An arginine stood out on a loop near the start of the target, the energy transducer TonB from an unclassified Synechococcus. Its side chain offered both a positive tip and a long hydrocarbon stem, while nearby strands displayed a mix of nonpolar and polar groups. The binder was a helical miniprotein of 71 residues.

Target sequence: MAANPQPDILARPIPGRNPPPPYPPQARRLGQQGQVLLRAKVNAQGQVQQVEIVSSSGFPALDRAAQEAVQRWEFSPALRNNAPIESWVVVPIQFTLN

Starting binder sequence: MSERERAERELGRLFREVRRRARRLGDRGFVRVYAEAYEAALRSRGGPENVRYIASQMRAALRNLRRRERQ

Structure prediction before any mutation:
């Protein structure tokens, strides 16, 4: 059976270091809401190398805001046998109006 | 039953609900990504931390899916 390197510990965003994306002002004025489902490629140093949109919010402004913010996020890296490894991480970003 | 096993049972319940609702909305990306997250959590080692982390994401996903259904 072929061995597939899977993490023992998943990568996670570091609490307190990753501000949510700012709500784009035009999107807020137009009442645009939704979730952008992203995945981020996180290297062994915990840095985001690539961000992909997996599921659009339906609004390009929200999608772009989420992607730009997560590109700057910091993660604890995934681990395999106590060694950091590169991994893809699911990152849901919610835009909700009161 | 261990904390890990209890967390895994809760995660399974959440995933089935996410999958059902996302399929009803036709959002295949949502289904695929949360299925991958579910499998990754189950394959992870250690205590319940990875499982609980993914469960929290699925609870947020359910709130979003329910909101979309009411639109």
């Amino acid at each position: 059976m072929a061995a597939n390197p899977q993490p023992d510990i998943l990568a996670r965003p570091i609490p307190g270091r990753n501000p949510p994306p700012p709500y784009p002002p035009q999107a807020r004025r137009l009442g645009q809401q939704g979730q952008v489902l992203l995945r981020a490629k996180v290297n062994a140093q915990g840095q985001v190398q690539q961000v992909e949109i997996v599921s659009s919010s339906g609004f390009p402004a929200l999608d772009r805001a989420a992607q730009e913010a997560v590109q700057r996020w910091e993660f604890s890296p995934a681990l395999r046998n106590n060694a950091p490894i590169e991994s893809w991480v699911v990152v849901p970003i919610q835009f909700t109006l009161n | 039953m261990s904390e890990r096993e209890r967390a895994e049972r809760e995660l399974g319940r959440l995933f089935r609900e996410v999958r059902r609702r996302a399929r009803r909305l036709g959002d295949r990306g949502f289904v695929r990504v949360y299925a991958e997250a579910y499998e990754a959590a189950l394959r992870s080692r250690g205590g319940p931390e990875n499982v609980r982390y993914i469960a929290s994401q699925m609870r947020a996903a359910l709130r979003n899916l329910r909101r979309r259904e009411r639109q």

All structures and binding effects here were inferred by computation, not observed in experiments. Each trial edited the current lead, at first the starting binder, which had no reliably predicted position on the target and thus no assignable contacts.

## Trial 1: R43→Q + Q57→I

These edits removed a charge from the binder's second helix and added a nonpolar group to its third. The variant ranked about the same and was not kept. Q43 rested against target Q6 and I57 against target V90, contacts that brought no evident gain.

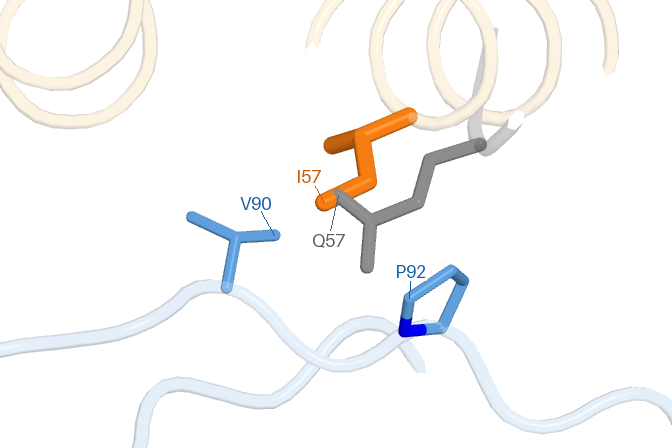
Q57→I near target V90 and P92, with the old side chain in gray, the new one in orange and target residues in blue. Throughout, dashed lines are the polar contacts of just the one model drawn; the text counts only contacts that most of the models share.

## Trial 2: Y53→Q

Glutamine replaced a tyrosine on the starting binder's third helix. The design ranked worse. Its placement remained uncertain, so a role for the aromatic ring could only be suspected.

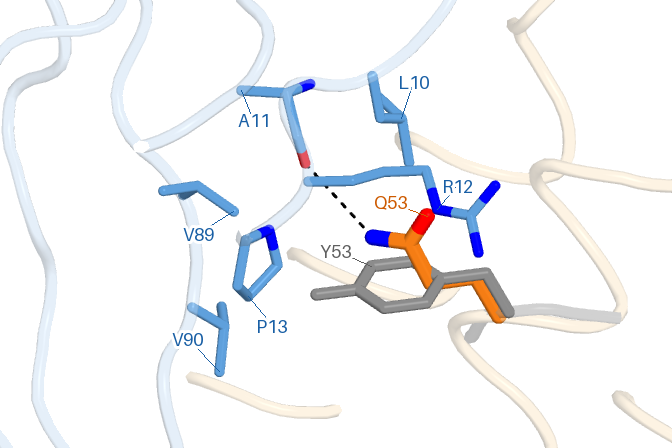
Y53→Q with target L10, R12, P13 and V90.

## Trial 3: Y34→F + Y53→T

Binder Y34, on the second helix, lost its hydroxyl, and Y53 became a small, branched threonine. This pair ranked worse than the start. No dependable complex emerged to show which edit was responsible.

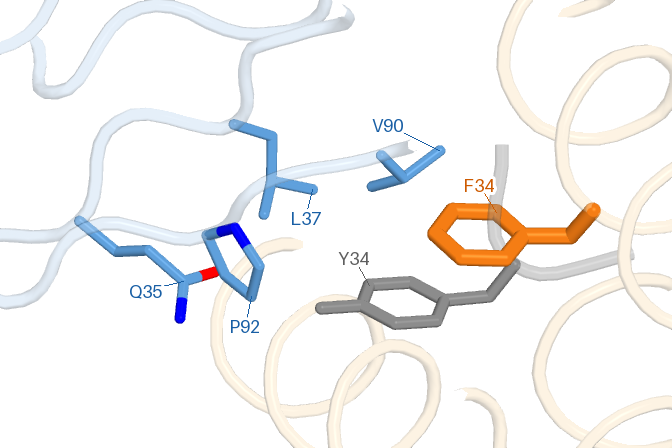
Y34→F with target Q35, L37, V90 and P92.

## Trial 4: D27→L + A40→W

An aspartate in a binder loop became leucine, and a second-helix alanine grew into tryptophan. The result ranked worse. The added nonpolar bulk produced no settled binding mode, leaving the cause open.

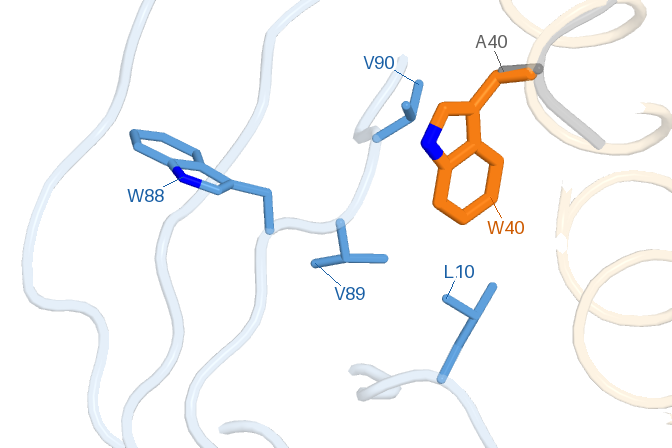
A40→W with target L10, W88, V89 and V90, the old binder superimposed on the new pose.

## Trial 5: R45→H + Y53→M

Histidine replaced an arginine in the loop before the binder's third helix, and flexible methionine replaced Y53. Together they ranked worse, with no trustworthy contacts to explain why.

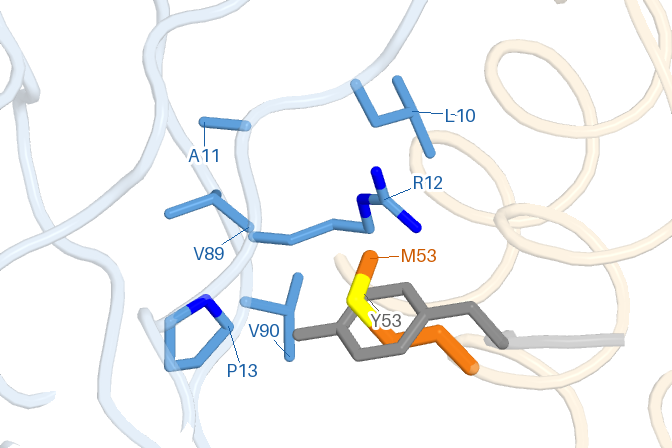
Y53→M with target L10, R12, P13 and V90.

## Trial 6: V33→F + A61→T

Two binder side chains were enlarged, one on the second helix and one on the third. The variant ranked worse and could not be placed reliably. Crowding was one possible cause.

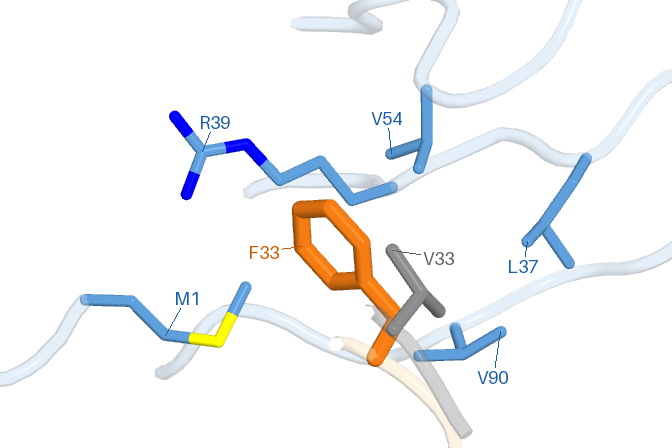
V33→F with target L37, R39, V54 and V90.

## Trial 7: A41→E + E49→S

The binder gained a negative charge on its second helix and lost one from its third. This arrangement ranked worse. With the complex still undefined, the effects of the two charges could not be separated.

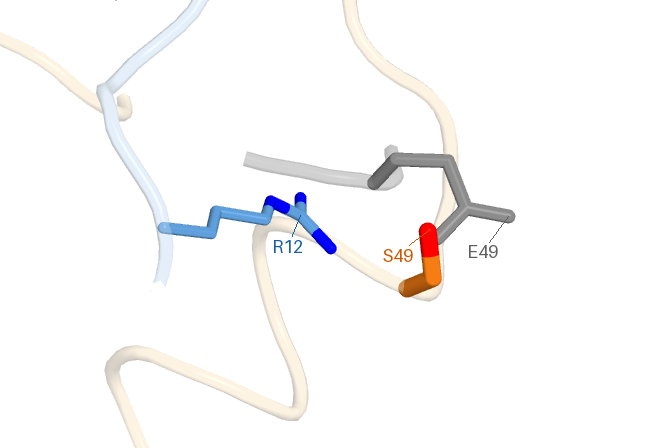
E49→S with target R12.

## Trial 8: F30→L + R43→A

Two second-helix residues of the starting binder, their contacts unknown, were made smaller. The design ranked better and became the current lead. L30 lay against L37 on a target strand, and A43 against Q6 on a target loop. Leucine against leucine plausibly buried nonpolar surface, while alanine may have allowed a closer approach to the loop. Either edit could have supplied the gain.

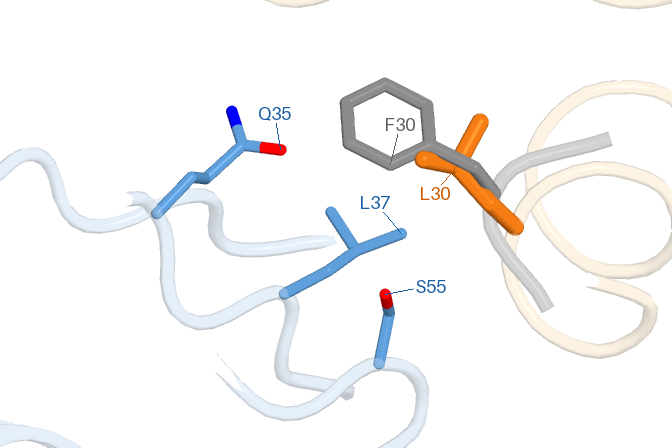
F30→L with target Q35, L37 and S55.

## Trial 9: A60→M + N64→D

On the third helix, A60 had no consistent partner, while N64 touched target Q35 and hydrogen-bonded to target Q94. The pair ranked better, and both edits were carried forward. M60 reached target P92, and D64 stayed against Q35 without the bond to Q94. Elsewhere, binder L30 picked up target S55, and binder E36 parted from target M1. Methionine's reach to the proline ring may have outweighed the losses, although it was not tested alone.

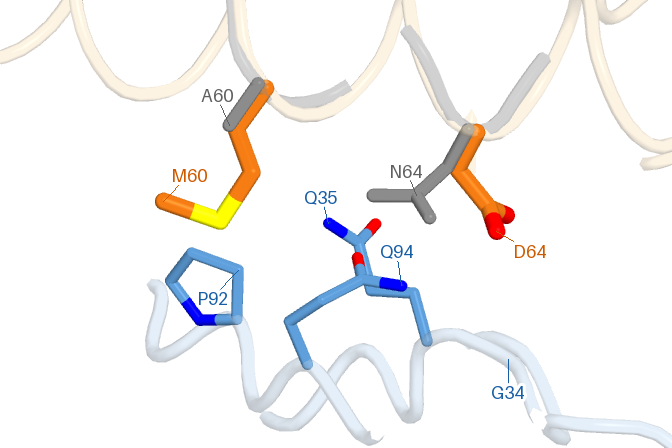
A60→M + N64→D with target G34, Q35, P92 and Q94.

## Trial 10: N50→R + A61→R

Arginines replaced two third-helix residues: N50, which leaned on target L10, and A61, which grazed target Q35. The variant ranked far worse and lost its well-defined placement. Long, charged chains may have been hard to accommodate, particularly near the target's nonpolar L10 and positive R12.

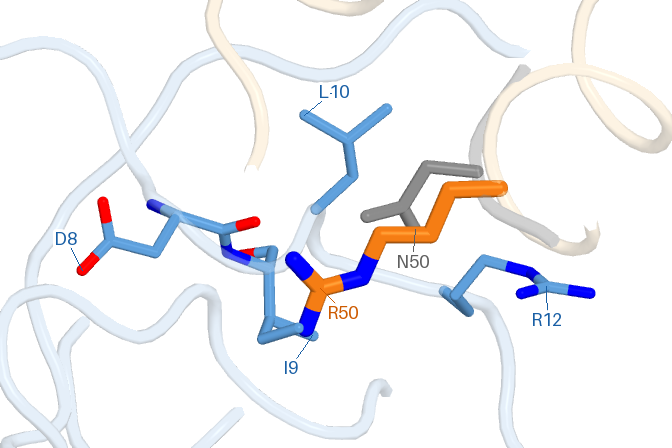
N50→R with target D8, I9, L10 and R12, the variant superimposed on the earlier design's pose.

## Trial 11: E49→W

Binder E49 had formed a salt bridge with target R12. With tryptophan in its place, the design ranked far worse. W49 still lay against the arginine, as aromatic rings often do, but that contact apparently could not replace the attraction between opposite charges.

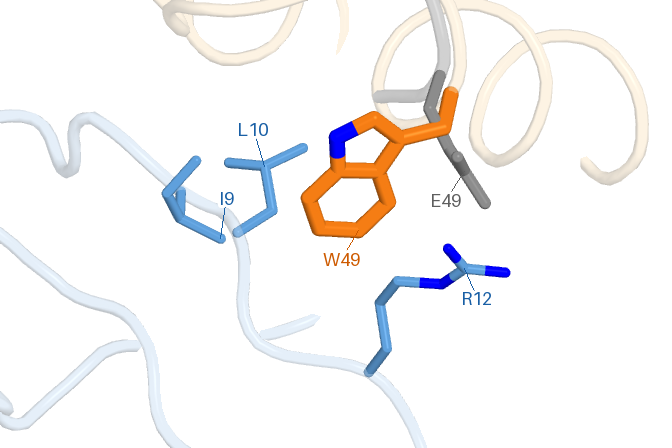
E49→W with target I9, L10 and R12.

## Trial 12: E36→D + Y53→D

Binder E36 had only brushed target R39, whereas Y53 had rested on target R12. The double aspartate variant ranked far worse, and no reliable complex was predicted. A negative charge near R12 seemed a poor substitute for the broad tyrosine ring, though shortening E36 may also have contributed.

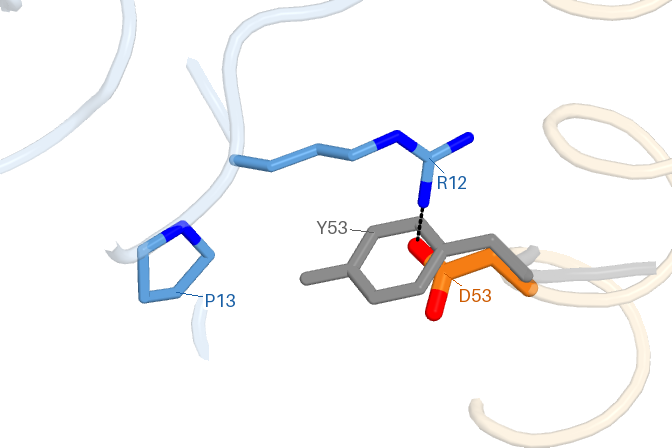
Y53→D with target R12 and P13.

## Trial 13: Q57→L

In the third helix, Q57 had hydrogen-bonded to the backbone of target V90 and touched target P92. Leucine ranked far better and joined the current lead. L57 fitted against both V90 and P92, while binder L30 lost its contact with target S55.

This nonpolar strand patch probably gained more from a hydrocarbon cover than from a hydrogen bond that water could also supply. Isoleucine had brought no gain in trial 1, but it differed in shape and was tried in the starting binder alongside another edit.

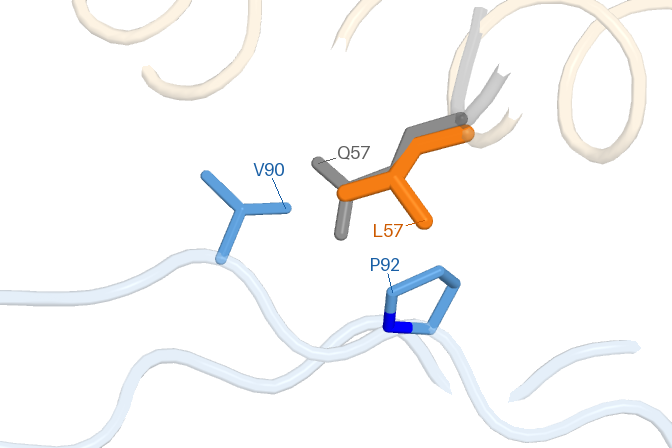
Q57→L with target V90 and P92.

## Trial 14: S44→G + Y53→N

The binder's loop residue S44 had lightly touched target P7 and D8, and Y53 had lain against target R12. The edited design ranked far worse and had no clear position on the target. Glycine may have loosened the loop, but the result also matched every earlier removal of the ring at position 53.

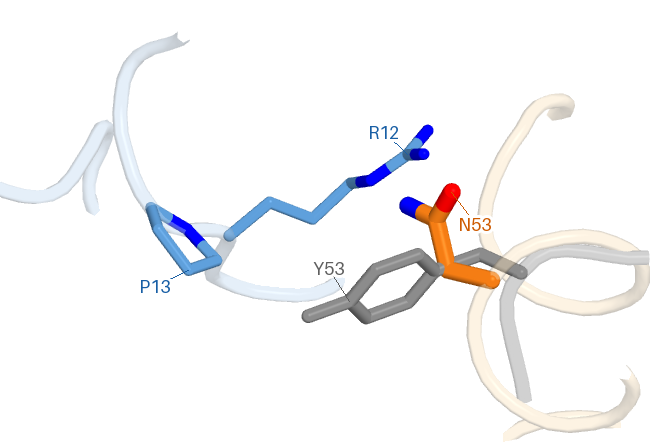
Y53→N with target R12 and P13, the variant superimposed on the earlier design's pose.

## Trial 15: V33→A + N50→P

Binder V33 had nestled among target L37, V54 and V90, and N50 had contacted target L10. This combination ranked better and became the current lead. Both new residues only skimmed those partners. Binder L30 regained target S55 and binder R45 met target I9, while binder L57 lost target V90.

The smaller alanine may have let the second helix settle differently, or proline may have stiffened the start of the third. Neither edit was isolated.

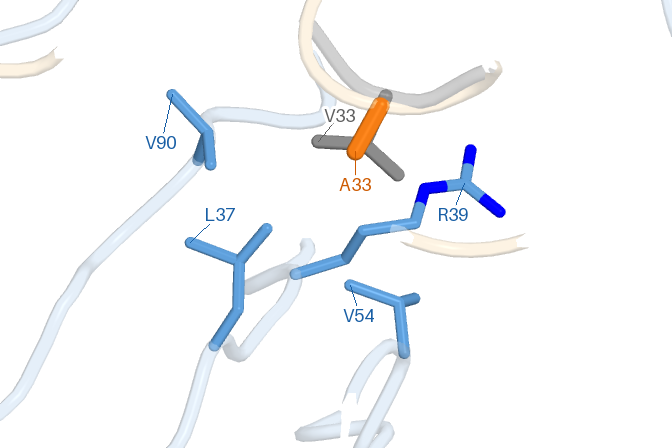
V33→A with target L37, R39, V54 and V90.

## Trial 16: A33→L

Binder A33, in glancing contact with target L37, V54 and V90, was enlarged to leucine. The variant ranked far worse, and its placement became uncertain. Although the surroundings were nonpolar, there was probably too little room, a reading consistent with the phenylalanine of trial 6.

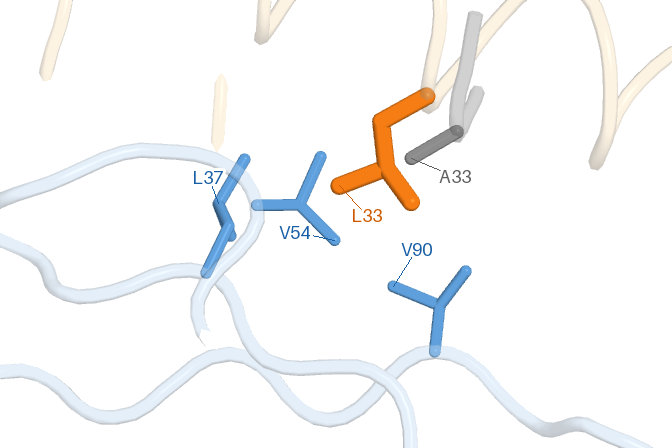
A33→L with target L37, V54 and V90.

## Trial 17: G29→P + L30→V

Early in the second helix, G29 had just reached target V54, while L30 sat against target L37 and S55. These edits ranked far worse. P29 pressed on V54, but V30 made only marginal contact with target L37, V54 and S55. Valine probably lacked the reach of leucine, and proline may have disturbed the local backbone.

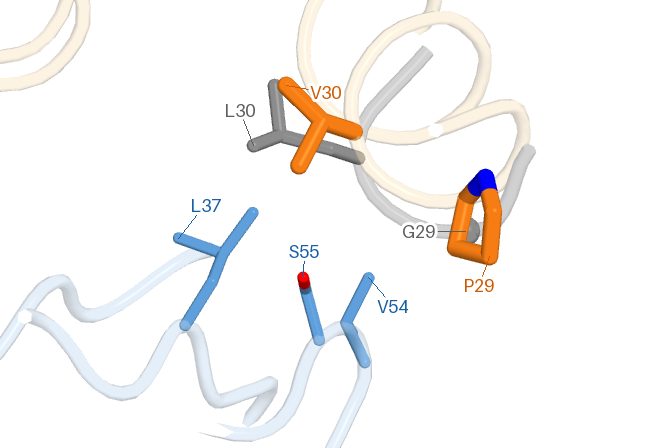
G29→P + L30→V with target L37, V54 and S55.

## Trial 18: L30→A + E49→K

One edit trimmed the binder leucine that met target L37 and S55, and the other reversed the charge paired with target R12. The design ranked far worse. A30 and K49 scarcely reached those partners. Binder A33 and P50 closed in on target L37 and L10, respectively, while binder R45 lost target I9. Lost leucine packing and repulsion in place of a salt bridge were both plausible causes.

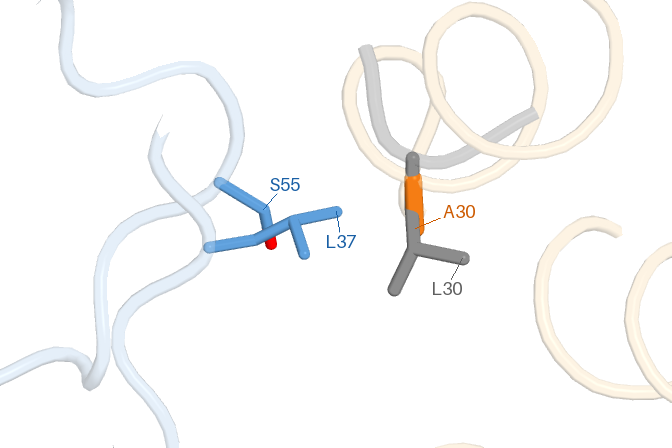
L30→A with target L37 and S55.

## Trial 19: G29→D + P50→I

Binder G29 and P50 had made only faint contact with target V54 and L10, respectively. With aspartate and isoleucine there, the variant ranked far worse and yielded no dependable complex. A charge beside nonpolar V54, or the loss of proline's rigidity, might have been responsible, but no contacts were available to decide.

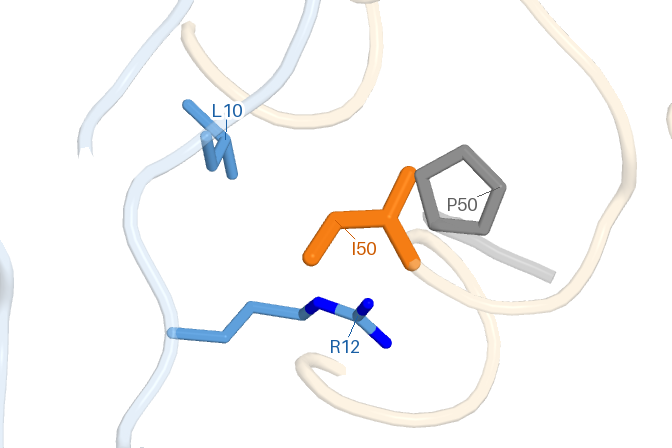
P50→I with target L10 and R12.

## The resulting design

The best design overall came from trial 15 and carried F30→L + V33→A + R43→A + N50→P + Q57→L + A60→M + N64→D. It ranked far better than the start, and its interface was predicted with confidence.

Final binder sequence: MSERERAERELGRLFREVRRRARRLGDRGLVRAYAEAYEAALASRGGPEPVRYIASLMRMALRDLRRRERQ

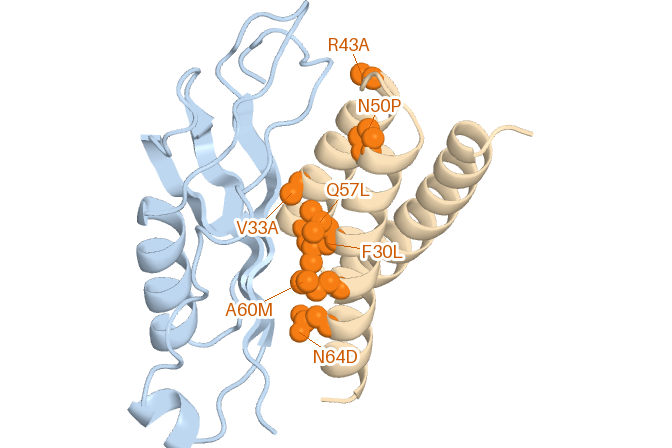
The whole final complex, with the target in pale blue, the binder in pale orange and side chains that differ from the start as orange spheres.

## What the predictions favored

At target R12, the predictions favored an acid and an aromatic ring together: binder E49 for the salt bridge and Y53 for packing. Every variant that replaced either ranked worse or far worse. Along the same target loop, binder A43 met Q6, binder S44 and I54 met L10, and binder R45 touched I9 while holding D8 through a salt bridge and a hydrogen bond between backbones.

Over the target strands, they favored nonpolar side chains of suitable length. Leucine at binder position 57, against target P92, had the clearest support. Leucine at 30, against target L37 and S55, and methionine at 60, also against P92, each arrived in a favorable pair of edits. Binder Y34 and A37 covered target L37 and V90, respectively. Among the polar contacts, binder D27 hydrogen-bonded to target S55 and binder D64 lay against target Q35.

The predictions also favored a small residue at binder position 33, tested together with proline at 50. They argued against bulk at 33, loss of the acid at 49 and loss of the ring at 53. On the weaker evidence of paired edits, they also discouraged shortening L30, replacing G29 and putting large side chains at 50.